# A nanobody against a Burkholderia transcriptional regulator

The surface that this nanobody covered on its target, a transcriptional regulator from Burkholderia, was a mix of loops and helices. It included a stretch rich in proline and valine and a partly acidic segment near the C-terminus.

Target sequence: MDLRTYLDAERGRLVKLASAISAHASDISAWANKKRPVPVPFGWPIERATSGSVTRIDLFPHDVIRDVWPELAQQKEIA

Starting nanobody (VHH, 122 residues): QVQLQESGGGLVQAGGSLRLSCAVSGSISNIRYVGWYRQAPGKQREFVASITSRGRTDYRDSVKGRFTISRDNAKNTVYLQMNSLKPEDTAVYYCNAFQALYGGSGVSYEYWGQGTQVTVSS

Backbone model:
């Protein structure tokens, strides 16, 4: 699910996520509202802290995924 | 195993400059990004800047235009050039790296350096 949807699903998620990933709540709100892009280093920590509810694919454009995590951009195994 | 060693911290007057270095050594294949974080006493650790293996940079808004992250691939070293320093930049600065060997849901590692103190006096 996208980050805004995740945060809106339950009260207190913003504060808990901020603590878990060591980010300011205002930065997370700006990312969720698409005011600024999520910095690449927060991708895995957000995915981990949300137990996979918000994935790196949810957080980043396809070109960022292909450049940083090419394994996530490819679904087919190369035999 | 990846080792990160920070250097370049110190005491500087407000308005001054410092360059931090993060030397990256060991089994460095598939490092996806290197970044800088900082933590002041009694405060939460915060993101400062990062650079990916392909050269994409990200900055915290409060340092954008003052700090520049760069990489020297020949030396496997990442730099943080800090200009126009302010007392609020006083913190321990940590280098961080992310390594993904077998995909996003597979084996991945996060590494932290020991930190280097930056103190900006007024």
């Amino acid at each position: 699910m996208d980050l805004r949807t995740y945060l809106d699903a339950e009260r207190g998620r913003l504060v808990k996520l901020a603590s878990a990933i060591s980010a300011h709540a205002s930065d997370i709100s700006a990312w969720a509202n698409k005011k600024r892009p999520v910095p690449v280093p927060f991708g895995w920590p957000i995915e981990r802290a949300t137990s996979g509810s918000v994935t790196r694919i949810d957080l980043f454009p396809h070109d960022v995924i292909r450049d940083v995590w090419p394994e996530l951009a490819q679904q087919k195994e190369i035999a | 195993q990846v080792q990160l060693q920070e250097s370049g911290g110190g005491l500087v007057q407000a308005g001054g400059s410092l360059r931090l270095s993060c030397a990256v050594s060991g089994s460095i294949s598939n490092i996806r990004y290197v970044g800088w974080y900082r933590q002041a006493p009694g405060k939460q650790r915060e993101f400062v800047a990062s650079i990916t293996s392909r050269g994409r940079t990200d900055y915290r808004d409060s340092v954008k235009g003052r700090f520049t992250i760069s990489r020297d691939n020949a030396k496997n070293t990442v730099y943080l050039q800090m200009n126009s320093l302010k007392p609020e930049d006083t913190a321990v600065y940590y280098c961080n790296a992310f390594q993904a060997l077998y995909g996003g849901s597979g084996v991945s590692y996060e590494y932290w350096g020991q930190g280097t103190q930056v103190t900006v006096s007024s």

Every structure and every shift in binding described here came from computation, not experiment. Each candidate was made from the best design so far, the incumbent, and compared with it. Numbering is sequential along each chain, with no antibody scheme, and residues belong to the nanobody unless marked as the target's.

## 1. F98W

When F98W was modeled, the complex was strongly destabilized. Phe98, in CDR3, had rested against target Trp44, but with tryptophan there the nanobody could not be placed reliably. The broad indole may have been too bulky for the space. The starting design remained the incumbent.

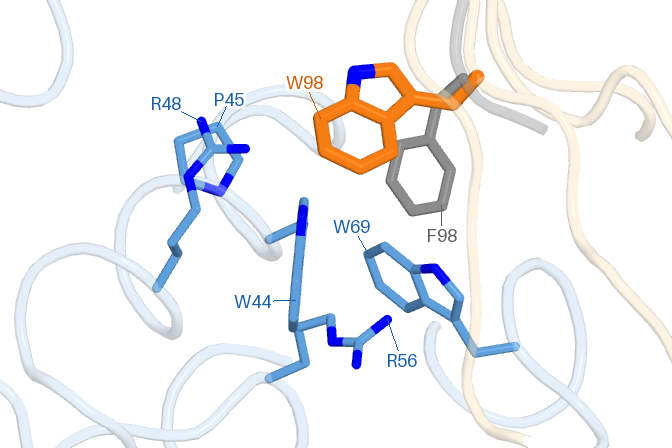
F98W laid onto the earlier pose near target Trp44 and Trp69, with the old side chain gray, the new one orange and target residues blue. The close-ups each come from a single predicted structure, whose polar contacts are dashed; only those that persist from model to model count as bonds in the text.

## 2. R32N, Y33L and Y102S

Owing to R32N, Y33L and Y102S, the complex was predicted to strengthen. In CDR1, Arg32 had formed a salt bridge with target Glu71 and a hydrogen bond to the backbone of target Val68. The shorter Asn32 bonded to the backbone of target Asp67 and lay against target Val68. Leu33 kept the tyrosine's nonpolar contact with target Val40 and Pro41 but gave up its backbone hydrogen bond. Position 102, in CDR3, made no lasting contact in either form.

The nanobody also shifted. Phe98 reached target Val68 and Trp69, and Arg56 met target Val40 as Thr52 left it, while framework hydrogen bonds to target Ala23 and His24 disappeared. No single substitution could be credited, and all three were carried forward.

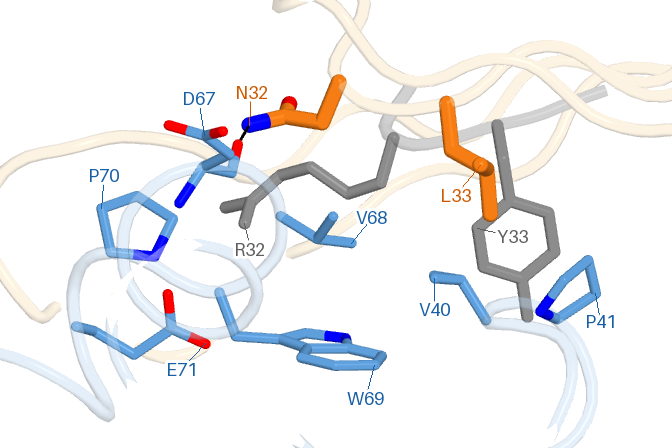
R32N and Y33L with target Val40, Pro41, Asp67, Val68 and Glu71.

## 3. F98Y

For F98Y, the prediction was that binding held about level. Phe98 had leaned on target Val68 and Trp69, whereas Tyr98 had no consistent partner. The contacts did not explain why that loss cost so little. The incumbent was kept.

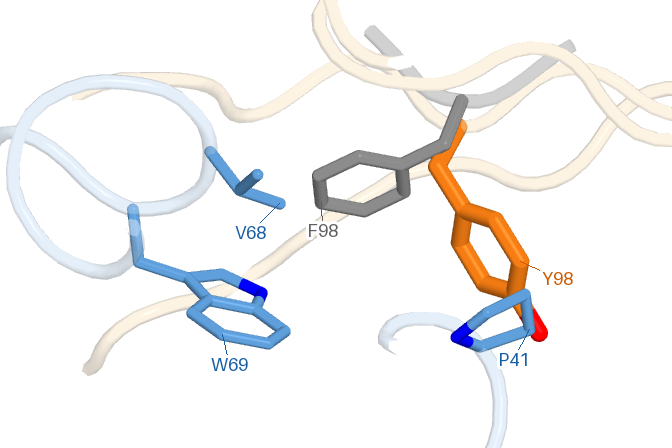
F98Y with target Pro41, Val68 and Trp69.

## 4. Q99R

Predicted binding with Q99R worsened sharply. Neither side chain at this CDR3 position engaged the target steadily, and Asn32 even gained a hydrogen bond to the backbone of target Val68. The contacts left the decline unexplained, and Gln99 stayed.

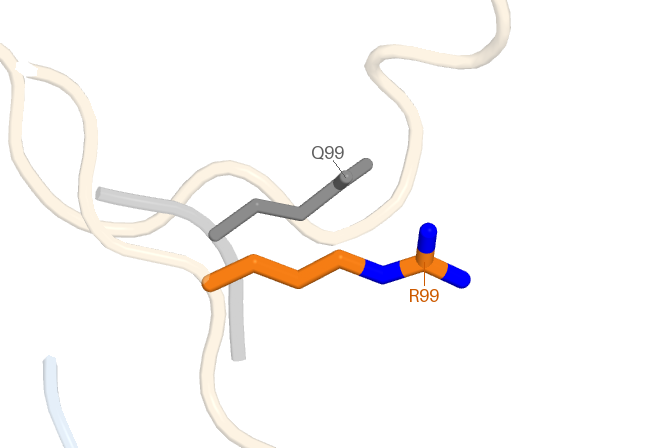
Q99R, with no target residue close enough to be drawn.

## 5. L33F, S50L and A100P

L33F, S50L and A100P on the target: a probable large impairment, with no dependable binding geometry in the model. Leu33 and the CDR2 residue Ser50 had both sat against target Pro41, while Ala100 in CDR3 had grazed target Val68 and Pro70. Enlarging two side chains beside one rigid ring may have crowded it, although the new proline could also have distorted CDR3. None was retained.

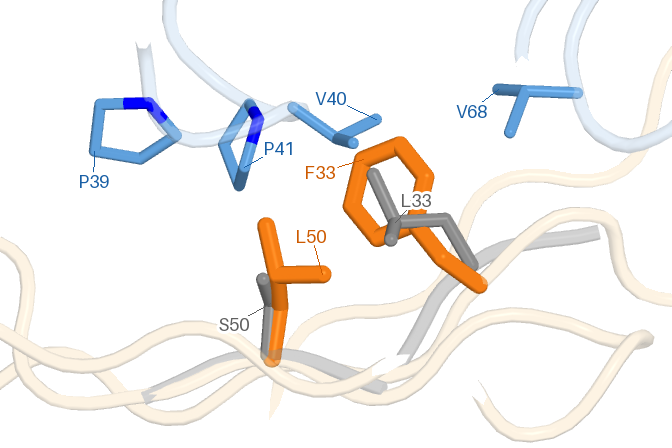
L33F and S50L laid onto the earlier pose, with target Pro39, Val40, Pro41 and Val68.

## 6. R56V

The computed consequence of R56V was greatly weakened binding. Arg56, in CDR2, had hydrogen-bonded to the backbone of target Val38 while lying along target Val40 and Val64. Valine has neither that reach nor a side-chain donor, which may be why the candidate found no convincing fit. Arg56 stayed.

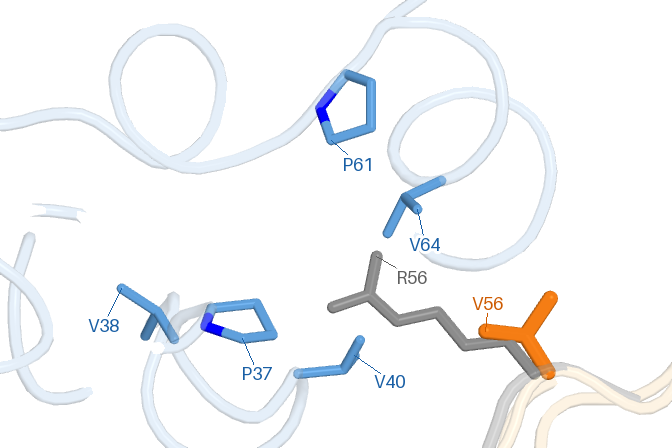
R56V laid onto the earlier pose, with target Val38, Val40 and Val64.

## 7. T52M

When T52M was modeled, the complex lost much of its stability. Thr52, in CDR2, had nestled against target Val68, and with methionine the nanobody's position became uncertain. A long side chain probably did not fit where a compact one had. The incumbent was unchanged.

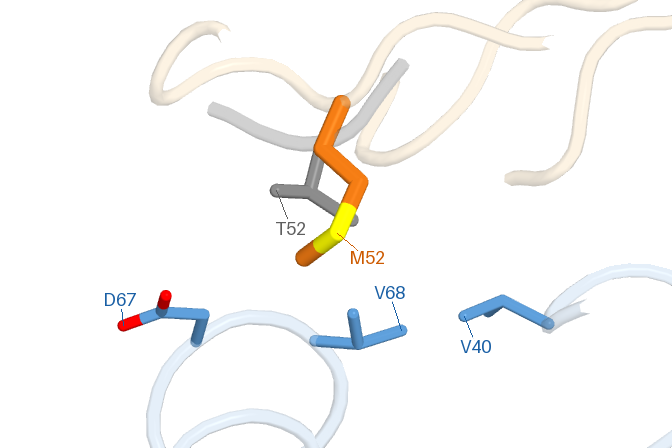
T52M with target Val40, Asp67 and Val68.

## 8. R54S, D58M and G104Y

Owing to R54S, D58M and G104Y, the modeled complex weakened severely and had no reliable arrangement. In CDR2, Arg54 had formed a salt bridge with target Asp67, and Asp58 had touched target Pro39 while hydrogen-bonding to the backbone of target Val40. Gly104, in CDR3, had only brushed target Glu71. Either the lost polar interactions or the added bulk could have been responsible, and the candidate was dropped.

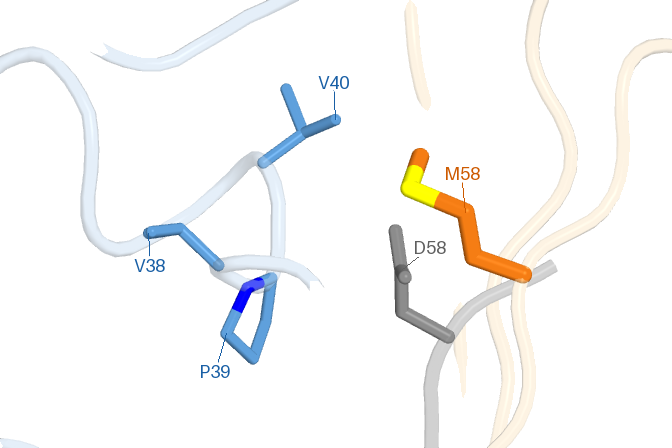
D58M with target Val38, Pro39 and Val40.

## 9. L101P

For L101P, the prediction was that binding improved. Leu101, in CDR3, had scarcely reached target Glu71, whereas Pro101 settled against it, perhaps because proline restrained the loop in a suitable shape. CDR2 also changed its hold on target Asp67: the Arg54 salt bridge gave way to hydrogen bonds from Thr52, Ser53 and the Arg54 backbone. This candidate became the incumbent.

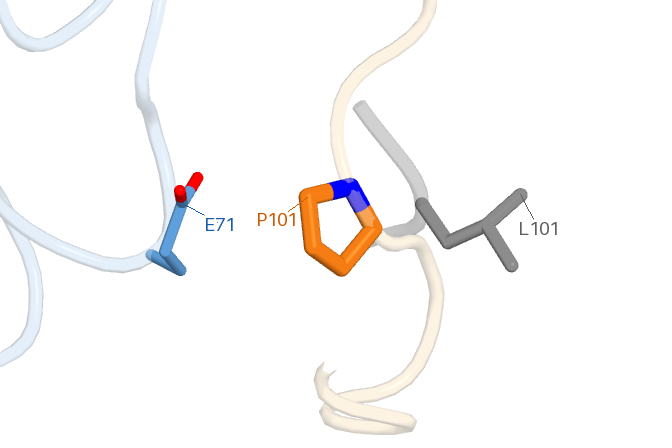
L101P with target Glu71.

## 10. L33V and S50L

Computed binding with L33V and S50L fell steeply, and no trustworthy placement emerged. Valine may have been too short to cover target Val40 and Pro41 as Leu33 had, or Leu50 too large beside that proline. S50L had also appeared in candidate 5, which cast suspicion on it without isolating it. Both substitutions were discarded.

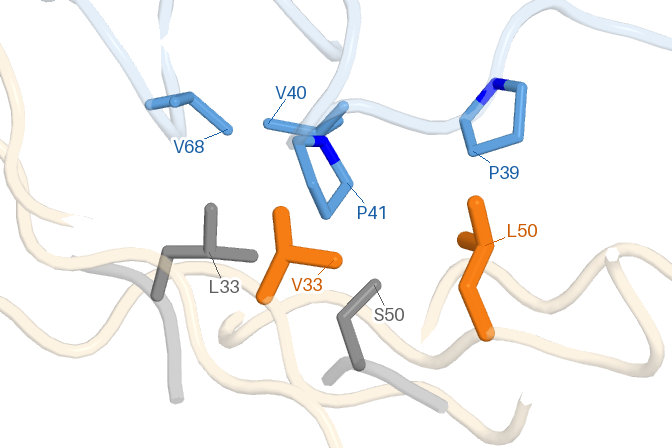
L33V and S50L with target Pro39, Val40, Pro41 and Val68.

## 11. F98Y and V107I

F98Y and V107I on the target: a probable wash in predicted binding. Tyr98 preserved the ring's contact with target Val68 and Trp69 and added a hydrogen bond to target Glu71, while Leu33 also reached target Val68. Position 107, in CDR3, had no regular contact before or after. The new bond may only have repaid the cost of taking polar groups out of water. The incumbent stood.

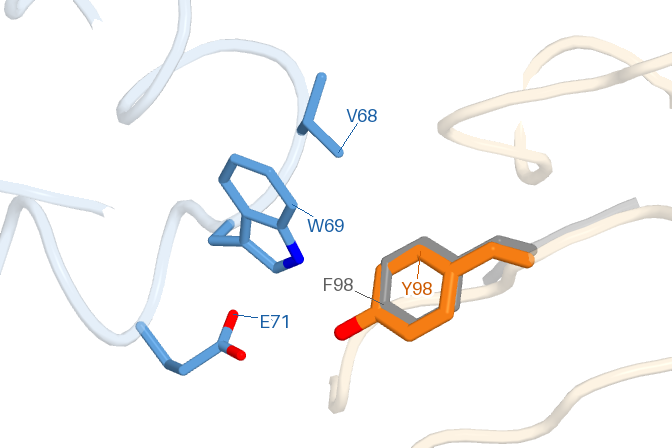
F98Y with target Val68, Trp69 and Glu71.

## 12. L33D and S50V

The expected consequence of L33D and S50V was much weaker binding, and the model gave no credible complex. Aspartate put a charge where leucine had covered the nonpolar target Val40 and Pro41, and valine added a branch where Ser50 had met the same proline. Either could have spoiled the fit, and neither was kept.

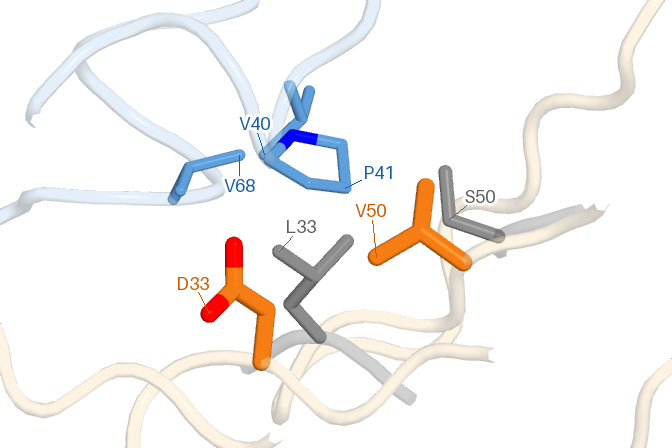
L33D and S50V with target Val40, Pro41 and Val68.

## 13. T52V and D58F

When T52V and D58F were modeled, the complex was heavily destabilized and its geometry left in doubt. Valine matches threonine's shape but lacks the hydroxyl suited to bonding with target Asp67. Phenylalanine likewise could not replace the hydrogen bond from Asp58 to the backbone of target Val40. These losses were plausible causes but could not be separated. The incumbent remained.

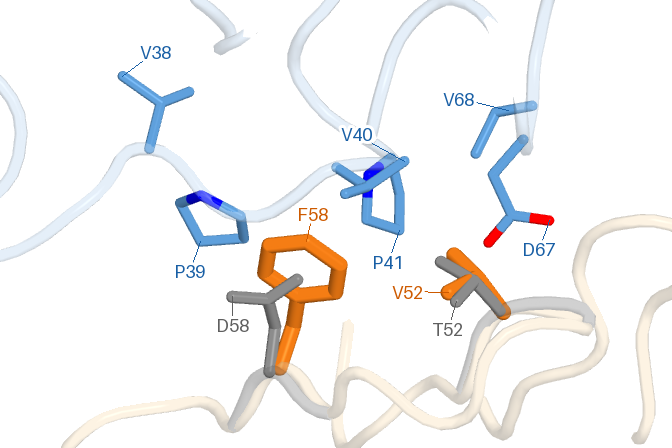
T52V and D58F laid onto the earlier pose, with target Pro39, Val40, Asp67 and Val68.

## 14. D58G and F98Y

Owing to D58G and F98Y, the complex was predicted to weaken greatly. Gly58 lost the aspartate's hold on target Pro39 and Val40, while Tyr98 stayed against target Val68 and Trp69. The CDR2 hydrogen bonds to target Asp67 also vanished, and new salt bridges from Arg54 to target Asp67 and from Arg56 to target Asp63 did not compensate. Since F98Y had been tolerated earlier, D58G was the likelier cause. The pair was set aside.

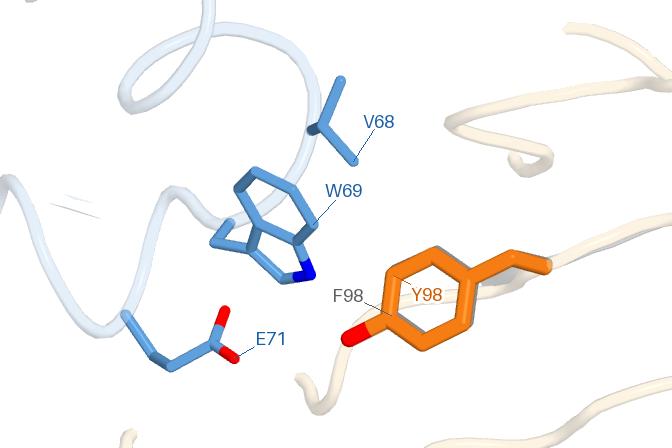
F98Y beside target Val68, Trp69 and Glu71.

## 15. R54N and R56Y

For R54N and R56Y, the prediction was far poorer binding, with no well-defined docking. Arg54 had lain against target Asp67 and bonded to it through the main chain, which asparagine could in principle also do. Tyrosine seemed less able to mimic the reach of Arg56 to the backbone of target Val38, a reading consistent with candidate 6. Both arginines stayed.

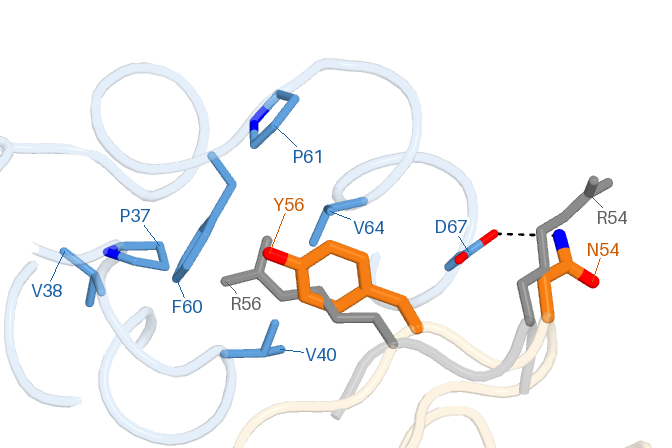
R54N and R56Y with target Val38, Val40, Val64 and Asp67.

## 16. N32K, T52S and P101A

Modeled binding with N32K, T52S and P101A worsened. Lys32 traded the asparagine's contacts with target Asp67 and Val68 for a salt bridge with target Glu71. Ser52 only skimmed target Asp67 and Val68, and Ala101 let go of target Glu71.

The nanobody shifted, regaining the starting design's framework bonds to target Ala18, Ala23 and His24 but losing CDR2 bonds to target Asp67 and Val38. A positive charge at position 32 may have encouraged the older arrangement, though it was not tested alone. The candidate was not adopted.

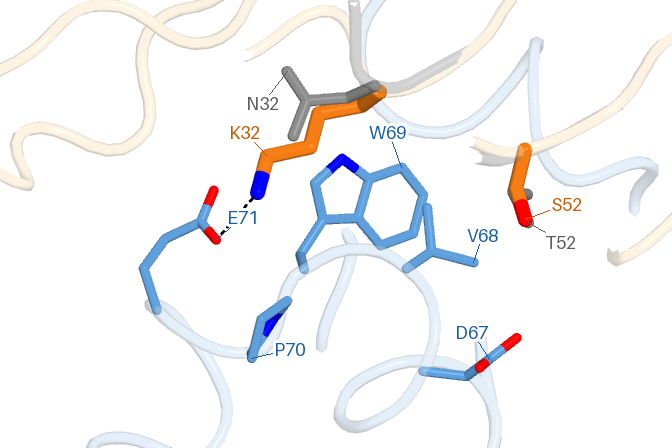
N32K and T52S, with the old binder laid onto the new pose, near target Asp67, Val68 and Glu71.

## 17. T57I and F98Y

T57I and F98Y on the target: a probable improvement in computed binding. Position 57, in CDR2, had no persistent contact in either form, and Tyr98 met target Val68 and Trp69 as phenylalanine had. Thr52 gained contact with target Val40, while framework Lys64 came near the like-charged target Arg36.

The earlier neutral results with F98Y suggested an indirect contribution from Ile57, perhaps through the shape of CDR2, but T57I was never tried alone. Both substitutions entered the incumbent.

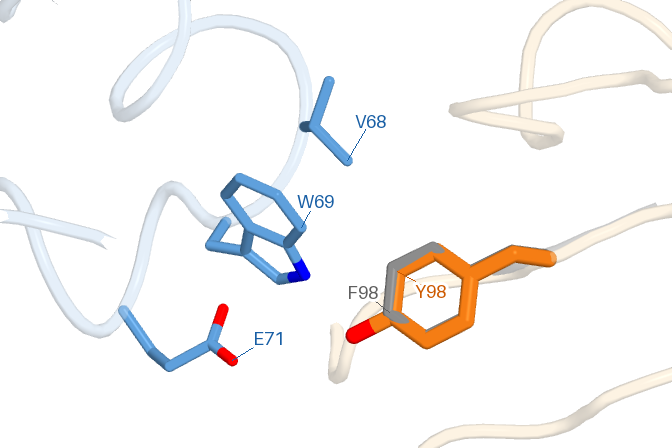
F98Y near target Val68, Trp69 and Glu71.

## 18. G55E

The predicted consequence of G55E was weakened binding. Neither residue at this CDR2 position held on to the target, but Thr52 lost its contact with target Val40. Glycine allows backbone angles that glutamate disfavors, so the loop may have been bent out of shape. Gly55 stayed.

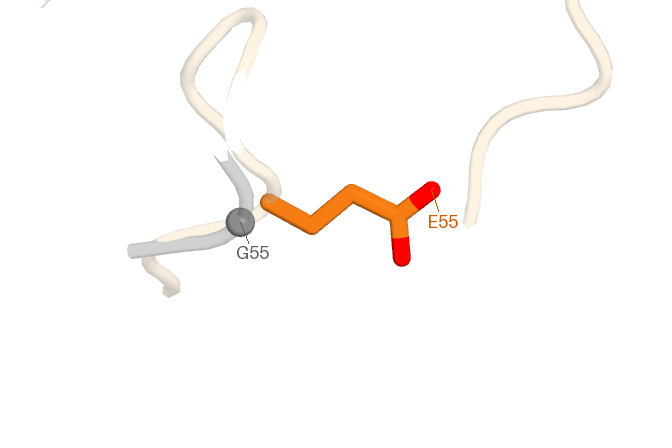
G55E, with no target residue near enough to be shown.

## The final design

Candidate 17 was the best overall, carrying R32N, Y33L, T57I, F98Y, L101P and Y102S. It was predicted to bind far better than the starting nanobody, with moderate confidence in the modeled interface.

Final sequence: QVQLQESGGGLVQAGGSLRLSCAVSGSISNINLVGWYRQAPGKQREFVASITSRGRIDYRDSVKGRFTISRDNAKNTVYLQMNSLKPEDTAVYYCNAYQAPSGGSGVSYEYWGQGTQVTVSS

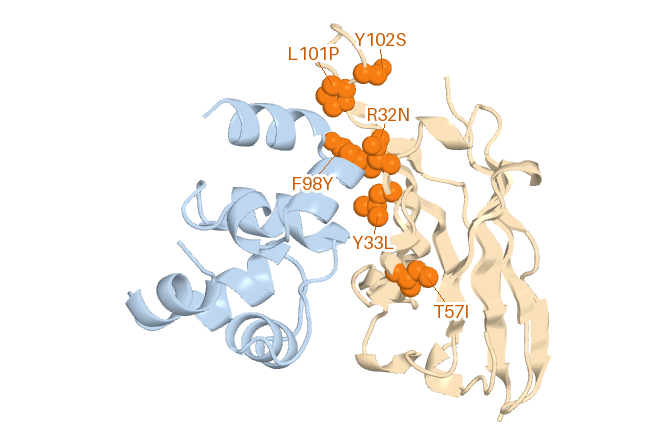
The whole final complex, with the target pale blue, the nanobody pale orange and the side chains that differ from the start as orange spheres.

## What the target wanted from a binder

The predictions favored nonpolar contact with target Pro39 to Phe42, supplied by Leu33 and framework Phe47, with a small Ser50 beside them. CDR2 carried much of the interface. A long Arg56 and an acidic Asp58 bonded to the target backbone at Val38 and Val40, while a compact Thr52, Ser53 and the Arg54 backbone bonded to target Asp67. Nearby, the favored designs had a neutral asparagine at position 32, phenylalanine or tyrosine at 98 against target Val68 and Trp69, and proline at 101 against target Glu71.

The predictions argued against tryptophan at 98, arginine at 99, methionine at 52, glutamate at 55 and the loss of Arg56. Replacing Asp58, or Leu33 and Ser50 together, also fared badly, although that evidence came only from combined substitutions. Salt bridges were a poor guide: two of the predicted gains came as one was lost, and the candidates that added them were expected to bind less well.